# A nanobody against a Bacteroidota rhodanese domain-containing protein

We start with a 125-residue nanobody: QVQLQESGGGTVQPGGSLKLSCSAAPESFSSLRMMGWFRQAPGQEREFVAGIFWSVGLTYYADSVKGRFTISRDNAMNAVYLQMNSVKAEDTAVYYCAASLSNNLIVRPSYFDYWGQGTQVTVSS

Its target is a rhodanese domain-containing protein from Bacteroidota: MKKIFLLLLPYLFCSLGCTAQKAIRMKSVEAQNFIKNNKELVIIDVRTPEEFEEGHLKGAINIDVKKSDFEEQIAKLDTSKTYLVYCRSGRRSAGAVRIMHNKNFKSLYEISDGFMGWANKGLPVEK

Co-folded model of the target and the binder:
Amino acid sequence: MKKIFLLLLPYLFCSLGCTAQKAIRMKSVEAQNFIKNNKELVIIDVRTPEEFEEGHLKGAINIDVKKSDFEEQIAKLDTSKTYLVYCRSGRRSAGAVRIMHNKNFKSLYEISDGFMGWANKGLPVEK
Amino acid sequence: QVQLQESGGGTVQPGGSLKLSCSAAPESFSSLRMMGWFRQAPGQEREFVAGIFWSVGLTYYADSVKGRFTISRDNAMNAVYLQMNSVKAEDTAVYYCAASLSNNLIVRPSYFDYWGQGTQVTVSS
């Protein structure tokens, strides 16, 4: 009787664990330190071009997740690189990270409080 | 004004390799954000091949060339290269170097600000 319960338990936990690893989330101050320590990091701003032009993280590349060609454009990128993804508040970037994860992007990070959190902390912005 | 110059075109057998080069004057490179390669076969529209974000070195590719072609940069020479491996007949085209002042991931020809004059690549047995 004990052996039957043990066999069922590993299958359940493996299934749950496999769905929990889409991206590592961090807030803006933690993200700034992460950027400083990882010079090869690719920063993706998934906001609109208009939002991007008003201010963004230094060196960020704009790929608007609301555009119909977002998945096509993301598919062109090197999936082995490390990406730090953000939007205004975290909602759009969660969707973008899900798409990138499903396309086998190997190393994904997210700024969970978005550009709002970044700007509210007075962190560096470029235009 | 940025002036782009391609070189390295020619004839290659199927399955062979060819390396294209693109250069610009050094004073022009400080304003560039992206560089890339497009191609145009007879009777076809100009299509994206490969691109690179200059500052971070991130590369991106059309599906038709992914795994066969490699774009790279040489900061010292202010040059971008396209290494074409395992070439196919459908790779026959005029290849254009292009550059953009924008950090947006856009692969349409209308979003590139500067163009080279093109170099012919012919894949024939």
């Amino acid at each position: 009787m004990k052996k039957i319960f043990l066999l069922l338990l590993p299958y359940l936990f493996c299934s749950l664990g496999c769905t929990a690893q889409k991206a590592i989330r961090m807030k803006s101050v933690e993200a700034q330190n992460f950027i400083k320590n990882n010079k090869e990091l690719v920063i993706i701003d998934v906001r609109t071009p208009e939002e991007f032009e008003e201010g963004h993280l230094k060196g960020a590349i704009n790929i608007d997740v609301k555009k119909s060609d977002f998945e096509e454009q993301i598919a062109k990128l090197d999936t082995s690189k490390t990406y730090l993804v953000y939007c205004r508040s975290g909602r759009r970037s969660a969707g973008a990270v899900r798409i990138m994860h499903n396309k086998n992007f190997k190393s994904l990070y997210e700024i969970s409080d978005g550009f709002m959190g970044w700007a509210n902390k007075g962190l560096p912005v470029e235009k | 004004q940025v002036q782009l110059q391609e070189s390295g075109g020619g004839t290659v057998q199927p399955g062979g390799s060819l390396k294209l080069s693109c250069s610009a004057a050094p004073e022009s490179f400080s304003s560039l954000r992206m560089m890339g390669w497009f191609r145009q076969a007879p009777g076809q529209e100009r299509e994206f091949v490969a691109g690179i974000f200059w500052s971070v070195g991130l590369t991106y590719y059309a599906d038709s060339v992914k795994g066969r072609f490699t774009i790279s940069r040489d900061n010292a020479m202010n040059a971008v290269y396209l290494q074409m491996n395992s070439v196919k007949a459908e790779d026959t085209a005029v290849y254009y170097c292009a550059a953009s002042l924008s950090n947006n991931l856009i692969v349409r020809p209308s979003y590139f600000d500067y163009w080279g004059q093109g170099t012919q690549v012919t894949v024939s047995s």

Every structure and outcome here is computed, not measured. Numbering runs sequentially along each chain, without an antibody scheme.

The nanobody's CDR3 pairs its backbone with that of target N62 and forms a salt bridge to target D69. CDR2 covers the target's hydrophobic V42, I61 and L77, while the framework rests near target K76. Each step changes the parent sequence, our best design so far.

## CDR2, CDR3 and the hydrophobic surface

We begin with F53I, N104S and L105G. Binder F53 lies against target I61, and N104 grazes target F52 and N62. L105 covers target I63, Q73 and L77 and pairs with N62's backbone. In this variant, the predicted bond with the target is far weaker than in the parent sequence. No reliable pose emerges. Removing the leucine with nothing to replace it may be costly, though no change is isolated.

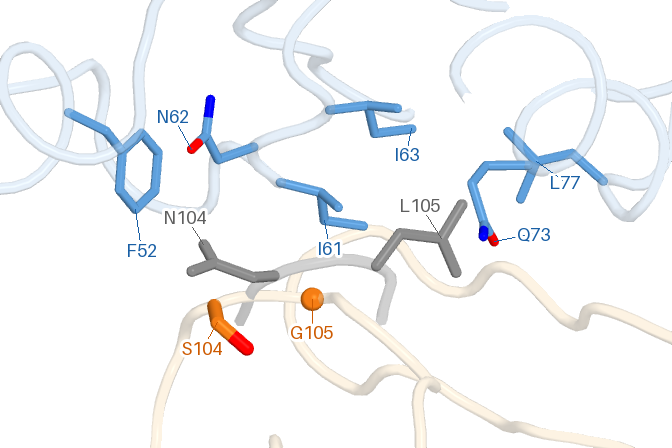
L105G and N104S overlaid on the parent's pose, with old side chains gray, new ones orange, and target residues, including F52, N62 and I63, blue. Here and below, any dashes link polar atoms that lie close in one sampled model; the text counts only contacts that most of the models share.

Next come V56W, L58F and N103L. V56 skims target L41, V42 and I61, L58 rests on target V42 and L77, and N103 hydrogen-bonds to the target backbone at A60 and N62. The modelled interaction is greatly weakened, and the placement becomes uncertain. Extra bulk in CDR2 or loss of the asparagine's amide could be responsible.

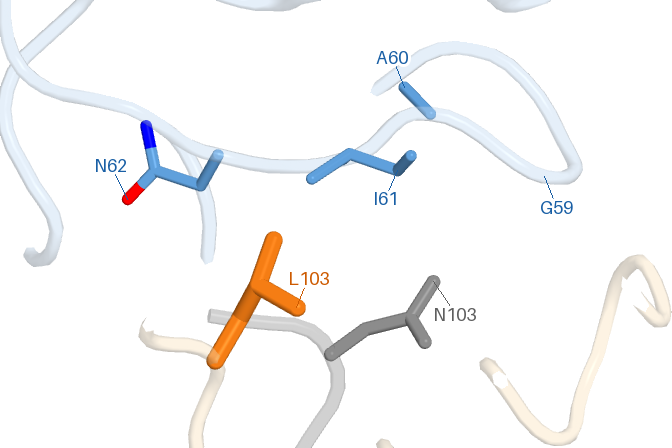
N103L beside target G59, A60, I61 and N62.

Now take F53P, T59S and L105K. F53 and L105 cover target I61 and I63 respectively, while T59 brushes target K76, L77 and D78. What this variant does to predicted binding is reduce it sharply. It finds no convincing position. Proline may distort CDR2, and lysine may bring charge onto a greasy patch.

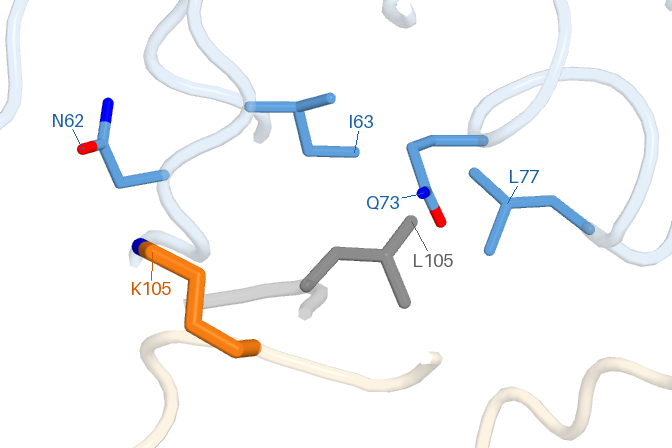
L105K overlaid on the parent's pose, with target N62, I63, Q73 and L77.

I106L changes a residue with no lasting target contact. Within the binder, this change greatly decreases computed affinity. No dependable pose remains, and the contacts don't explain why.

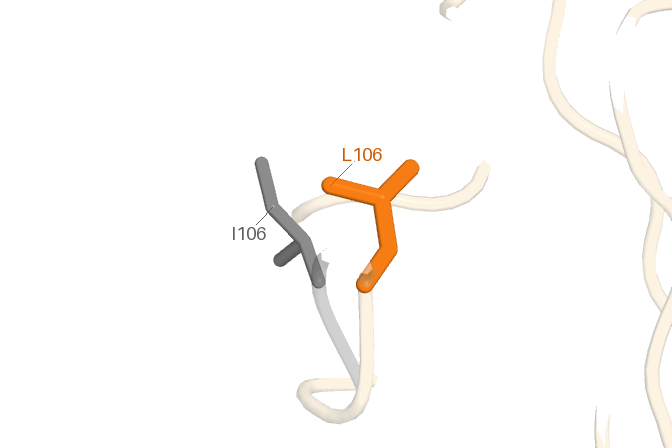
I106L, with no target residue near enough to draw.

L58F and R108N alter the leucine against target V42 and L77 and the arginine paired with target D69. They leave the nanobody a much weaker binder in the prediction, with its placement unresolved. Asparagine cannot keep a salt bridge, and phenylalanine may crowd its site.

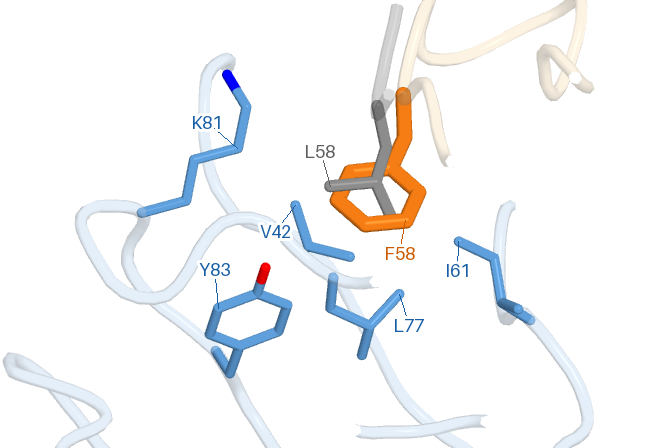
L58F among target V42, I61, L77, K81 and Y83.

Consider V56R, L105G and I106L together. V56 only skims the target, L105 covers target I63, Q73 and L77, and I106 has no steady partner. With these changes, predicted affinity rises, and this becomes the parent sequence.

The pose shifts. R56 hydrogen-bonds to the target backbone at K39 and L41. G105 keeps the backbone pairing with target N62, while L106 takes over the packing on target I63 and Q73. Binder S55 reaches target G59, and some framework contacts drop away. Remember that I106L alone does badly: perhaps leucine fits here only once position 105 makes room, though R56 may also drive the gain.

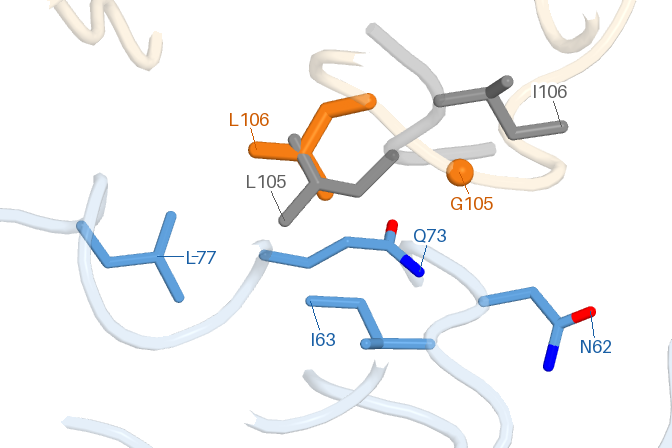
L105G and I106L against target N62, I63, Q73 and L77.

## CDR3 along the target's strand and helix

The next step is R108Y with Y111W. In the parent sequence, R108 forms salt bridges to target D69 and E72, and Y111 hydrogen-bonds to target D69 and Q73. In this variant, the computed bond with the target is weaker. The pose is uncertain, but the acidic patch plausibly misses the positive charge, the hydroxyl, or both.

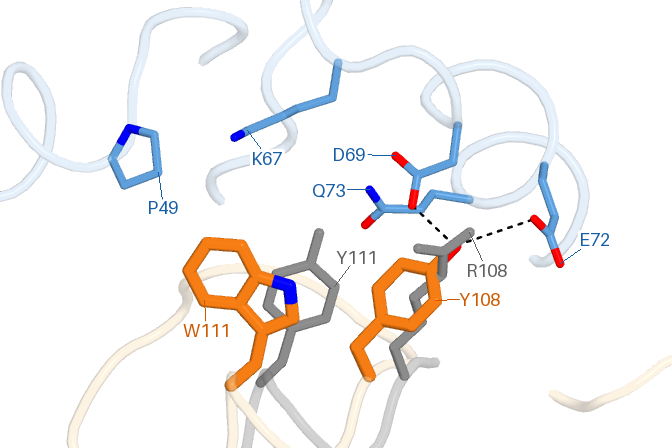
R108Y and Y111W near target D69, E72 and Q73.

Then we have N104S and V107T. N104 hydrogen-bonds to target E53, and V107 leans on target E72 and K76. The predicted interaction is greatly strengthened, and both changes are carried forward.

S104 now nestles against target N62 and hydrogen-bonds to it, T107 stays on target K76, and binder L106 reaches target L77. The shorter serine may let the loop sit closer, while threonine may suit its charged surroundings better than valine. We cannot divide the credit.

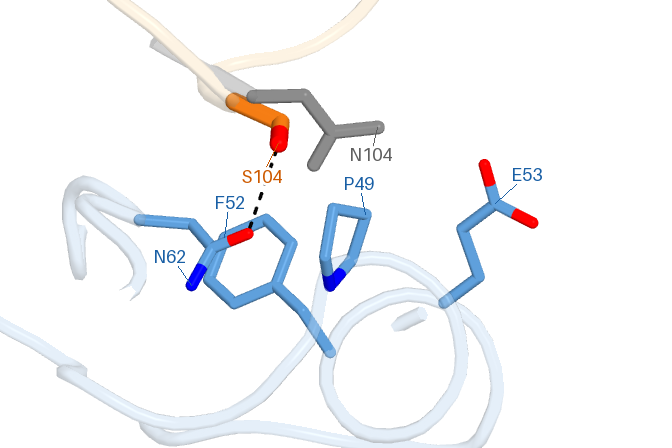
N104S among target P49, F52, E53 and N62.

F53V, L106S and T107S all shrink side chains. F53 touches target I61, L106 covers target I63, Q73 and L77, and T107 meets target K76. Their effect on modelled binding is to reduce it severely.

V53 still reaches target I61, and S107 adds hydrogen bonding to target Q73. But S106 scarcely touches the target, and binder S104 and G105 let go of target N62. Losing the leucine anchor may unseat the loop.

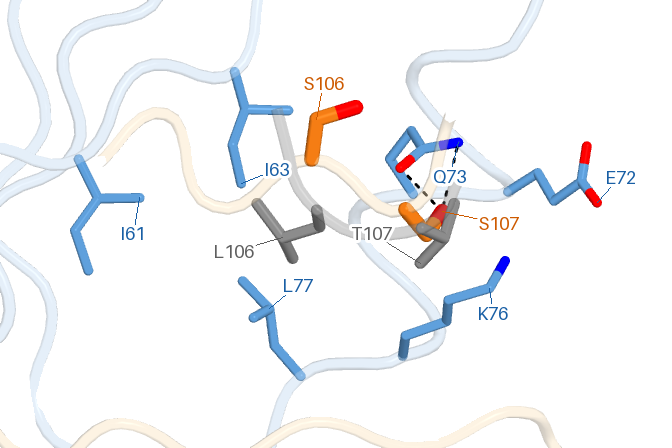
L106S and T107S near target I63, Q73, K76 and L77.

## Around target K76, N62 and D69

Y60N replaces a CDR2 tyrosine lying against target K76. This change greatly decreases the binder's expected affinity, and no clear pose survives. A broad ring probably supports the lysine's long hydrocarbon stem as asparagine cannot.

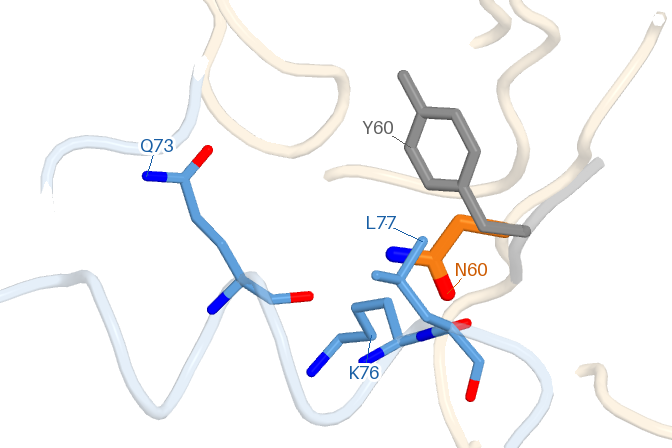
Y60N overlaid on the parent's pose, with target Q73, K76 and L77.

Now for S104F and Y111F. S104 hydrogen-bonds to target N62, and Y111 to target D69 and Q73. The pair leaves us with what is predicted to be a far weaker binder, lacking a settled position. Both hydroxyls are gone, and a ring at 104 may be too large.

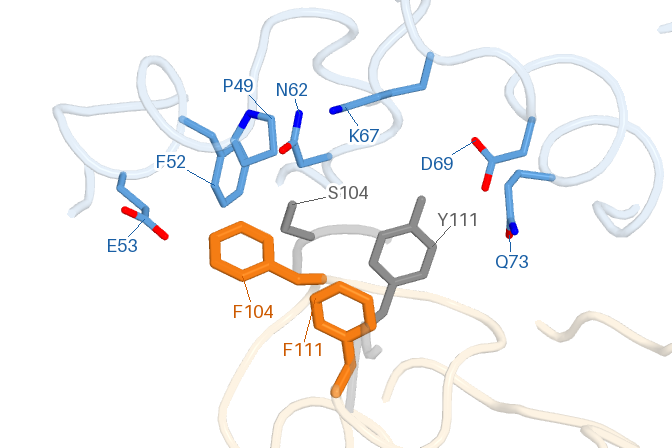
S104F and Y111F with target F52, N62, D69 and Q73.

F53L, S102D and T107R arrive together. The old residues respectively rest on target I61, graze target F52 and lean on target K76. With these changes, computed affinity falls steeply. There is no trustworthy pose to inspect, but either new charge could be unwelcome, particularly arginine beside the target's lysine.

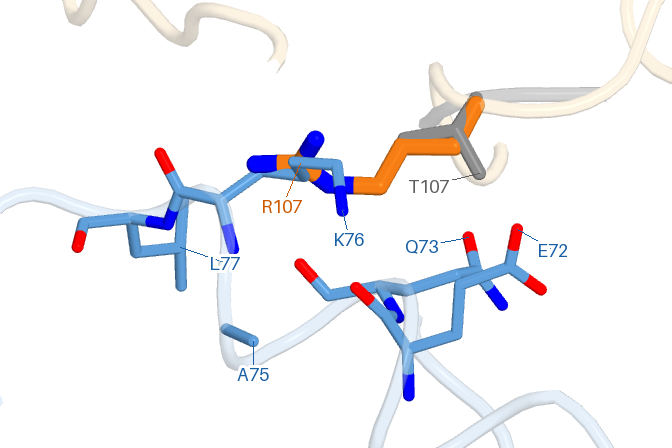
T107R overlaid on the parent's pose, near target E72, Q73 and K76.

R108I and Y111S return us to the residues holding target D69, E72 and Q73. In this variant, the predicted bond is far weaker than in the parent sequence. The placement is doubtful, probably because isoleucine offers no charge and serine lacks tyrosine's reach.

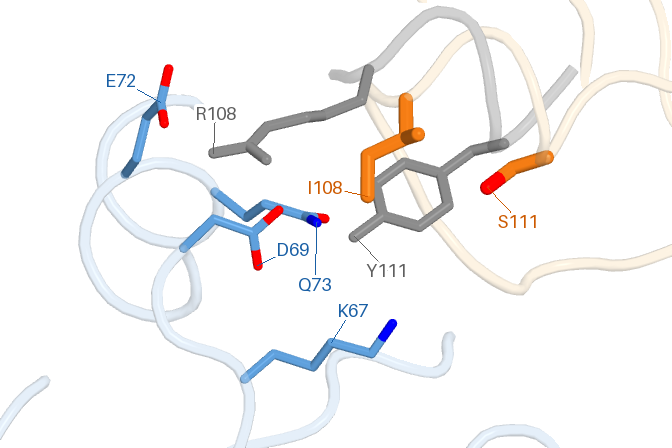
R108I and Y111S facing target K67, D69, E72 and Q73.

N103I changes the asparagine that touches target F52 and hydrogen-bonds to the target backbone at A60 and N62. The modelled interaction is much weakened, with no reliable pose. Like the earlier leucine, isoleucine has no side-chain hydrogen-bonding group, which suggests that the amide matters.

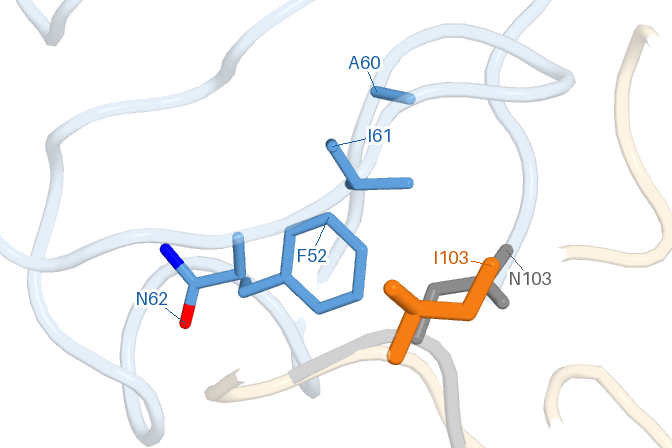
N103I beside target F52, A60, I61 and N62.

R108S and Y111N put small polar residues in place of those engaging target D69, E72 and Q73. What this does to predicted binding is reduce it heavily. The nanobody cannot be placed with confidence. Polarity alone seems insufficient without length and charge.

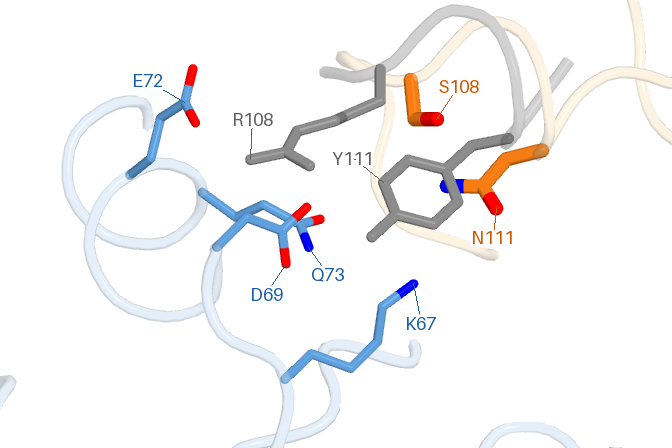
R108S and Y111N facing target K67, D69, E72 and Q73.

## CDR2 at target I61

F53L, now alone, replaces the ring resting on target I61. This change increases the binder's predicted affinity, and it is kept.

L53 still touches target I61. Binder N103, S104 and T107 gain packing on target I61, F52 and Q73 respectively, while L106 loses its packing on target Q73 and L77. A smaller hydrophobic residue may let CDR3 settle differently. The earlier loss involving F53L therefore probably reflects S102D, T107R or the combination.

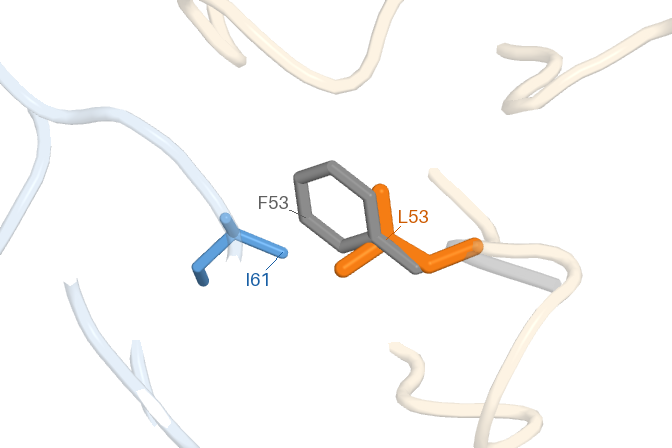
F53L against target I61.

## The whole interface

The best design overall carries F53L, V56R, N104S, L105G, I106L and V107T: QVQLQESGGGTVQPGGSLKLSCSAAPESFSSLRMMGWFRQAPGQEREFVAGILWSRGLTYYADSVKGRFTISRDNAMNAVYLQMNSVKAEDTAVYYCAASLSNSGLTRPSYFDYWGQGTQVTVSS

It is predicted to bind far better than the starting design, with a confidently modelled interface.

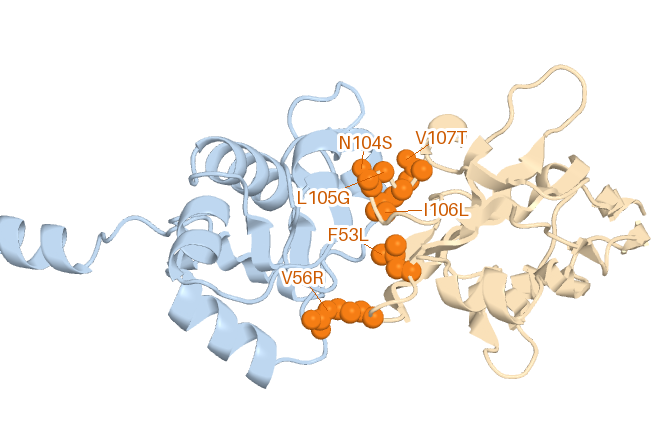
The final complex, with the target pale blue, the binder pale orange and side chains that differ from the start as orange spheres.

So what does this target want? The predictions favor a CDR3 that pairs with the backbone of target N62. On the binder, that means asparagine at 103, a small hydrogen-bonding serine at 104, and glycine at 105 together with leucine at 106, which covers target I63. Threonine at 107 and tyrosine at 60 rest on target K76, while arginine at 108 and tyrosine at 111 engage the patch around target D69. In CDR2, the favored design sets leucines at 53 and 58 against target I61 and V42, and arginine at 56 against the target backbone.

The predictions disfavor an aliphatic residue at 103, asparagine at 60, and leucine at 106 while 105 is still leucine. On evidence from combined changes only, they also argue against replacing R108 or Y111, shrinking 106 to serine, adding bulk at 58 or 104, and introducing charge at 102, 105 or 107.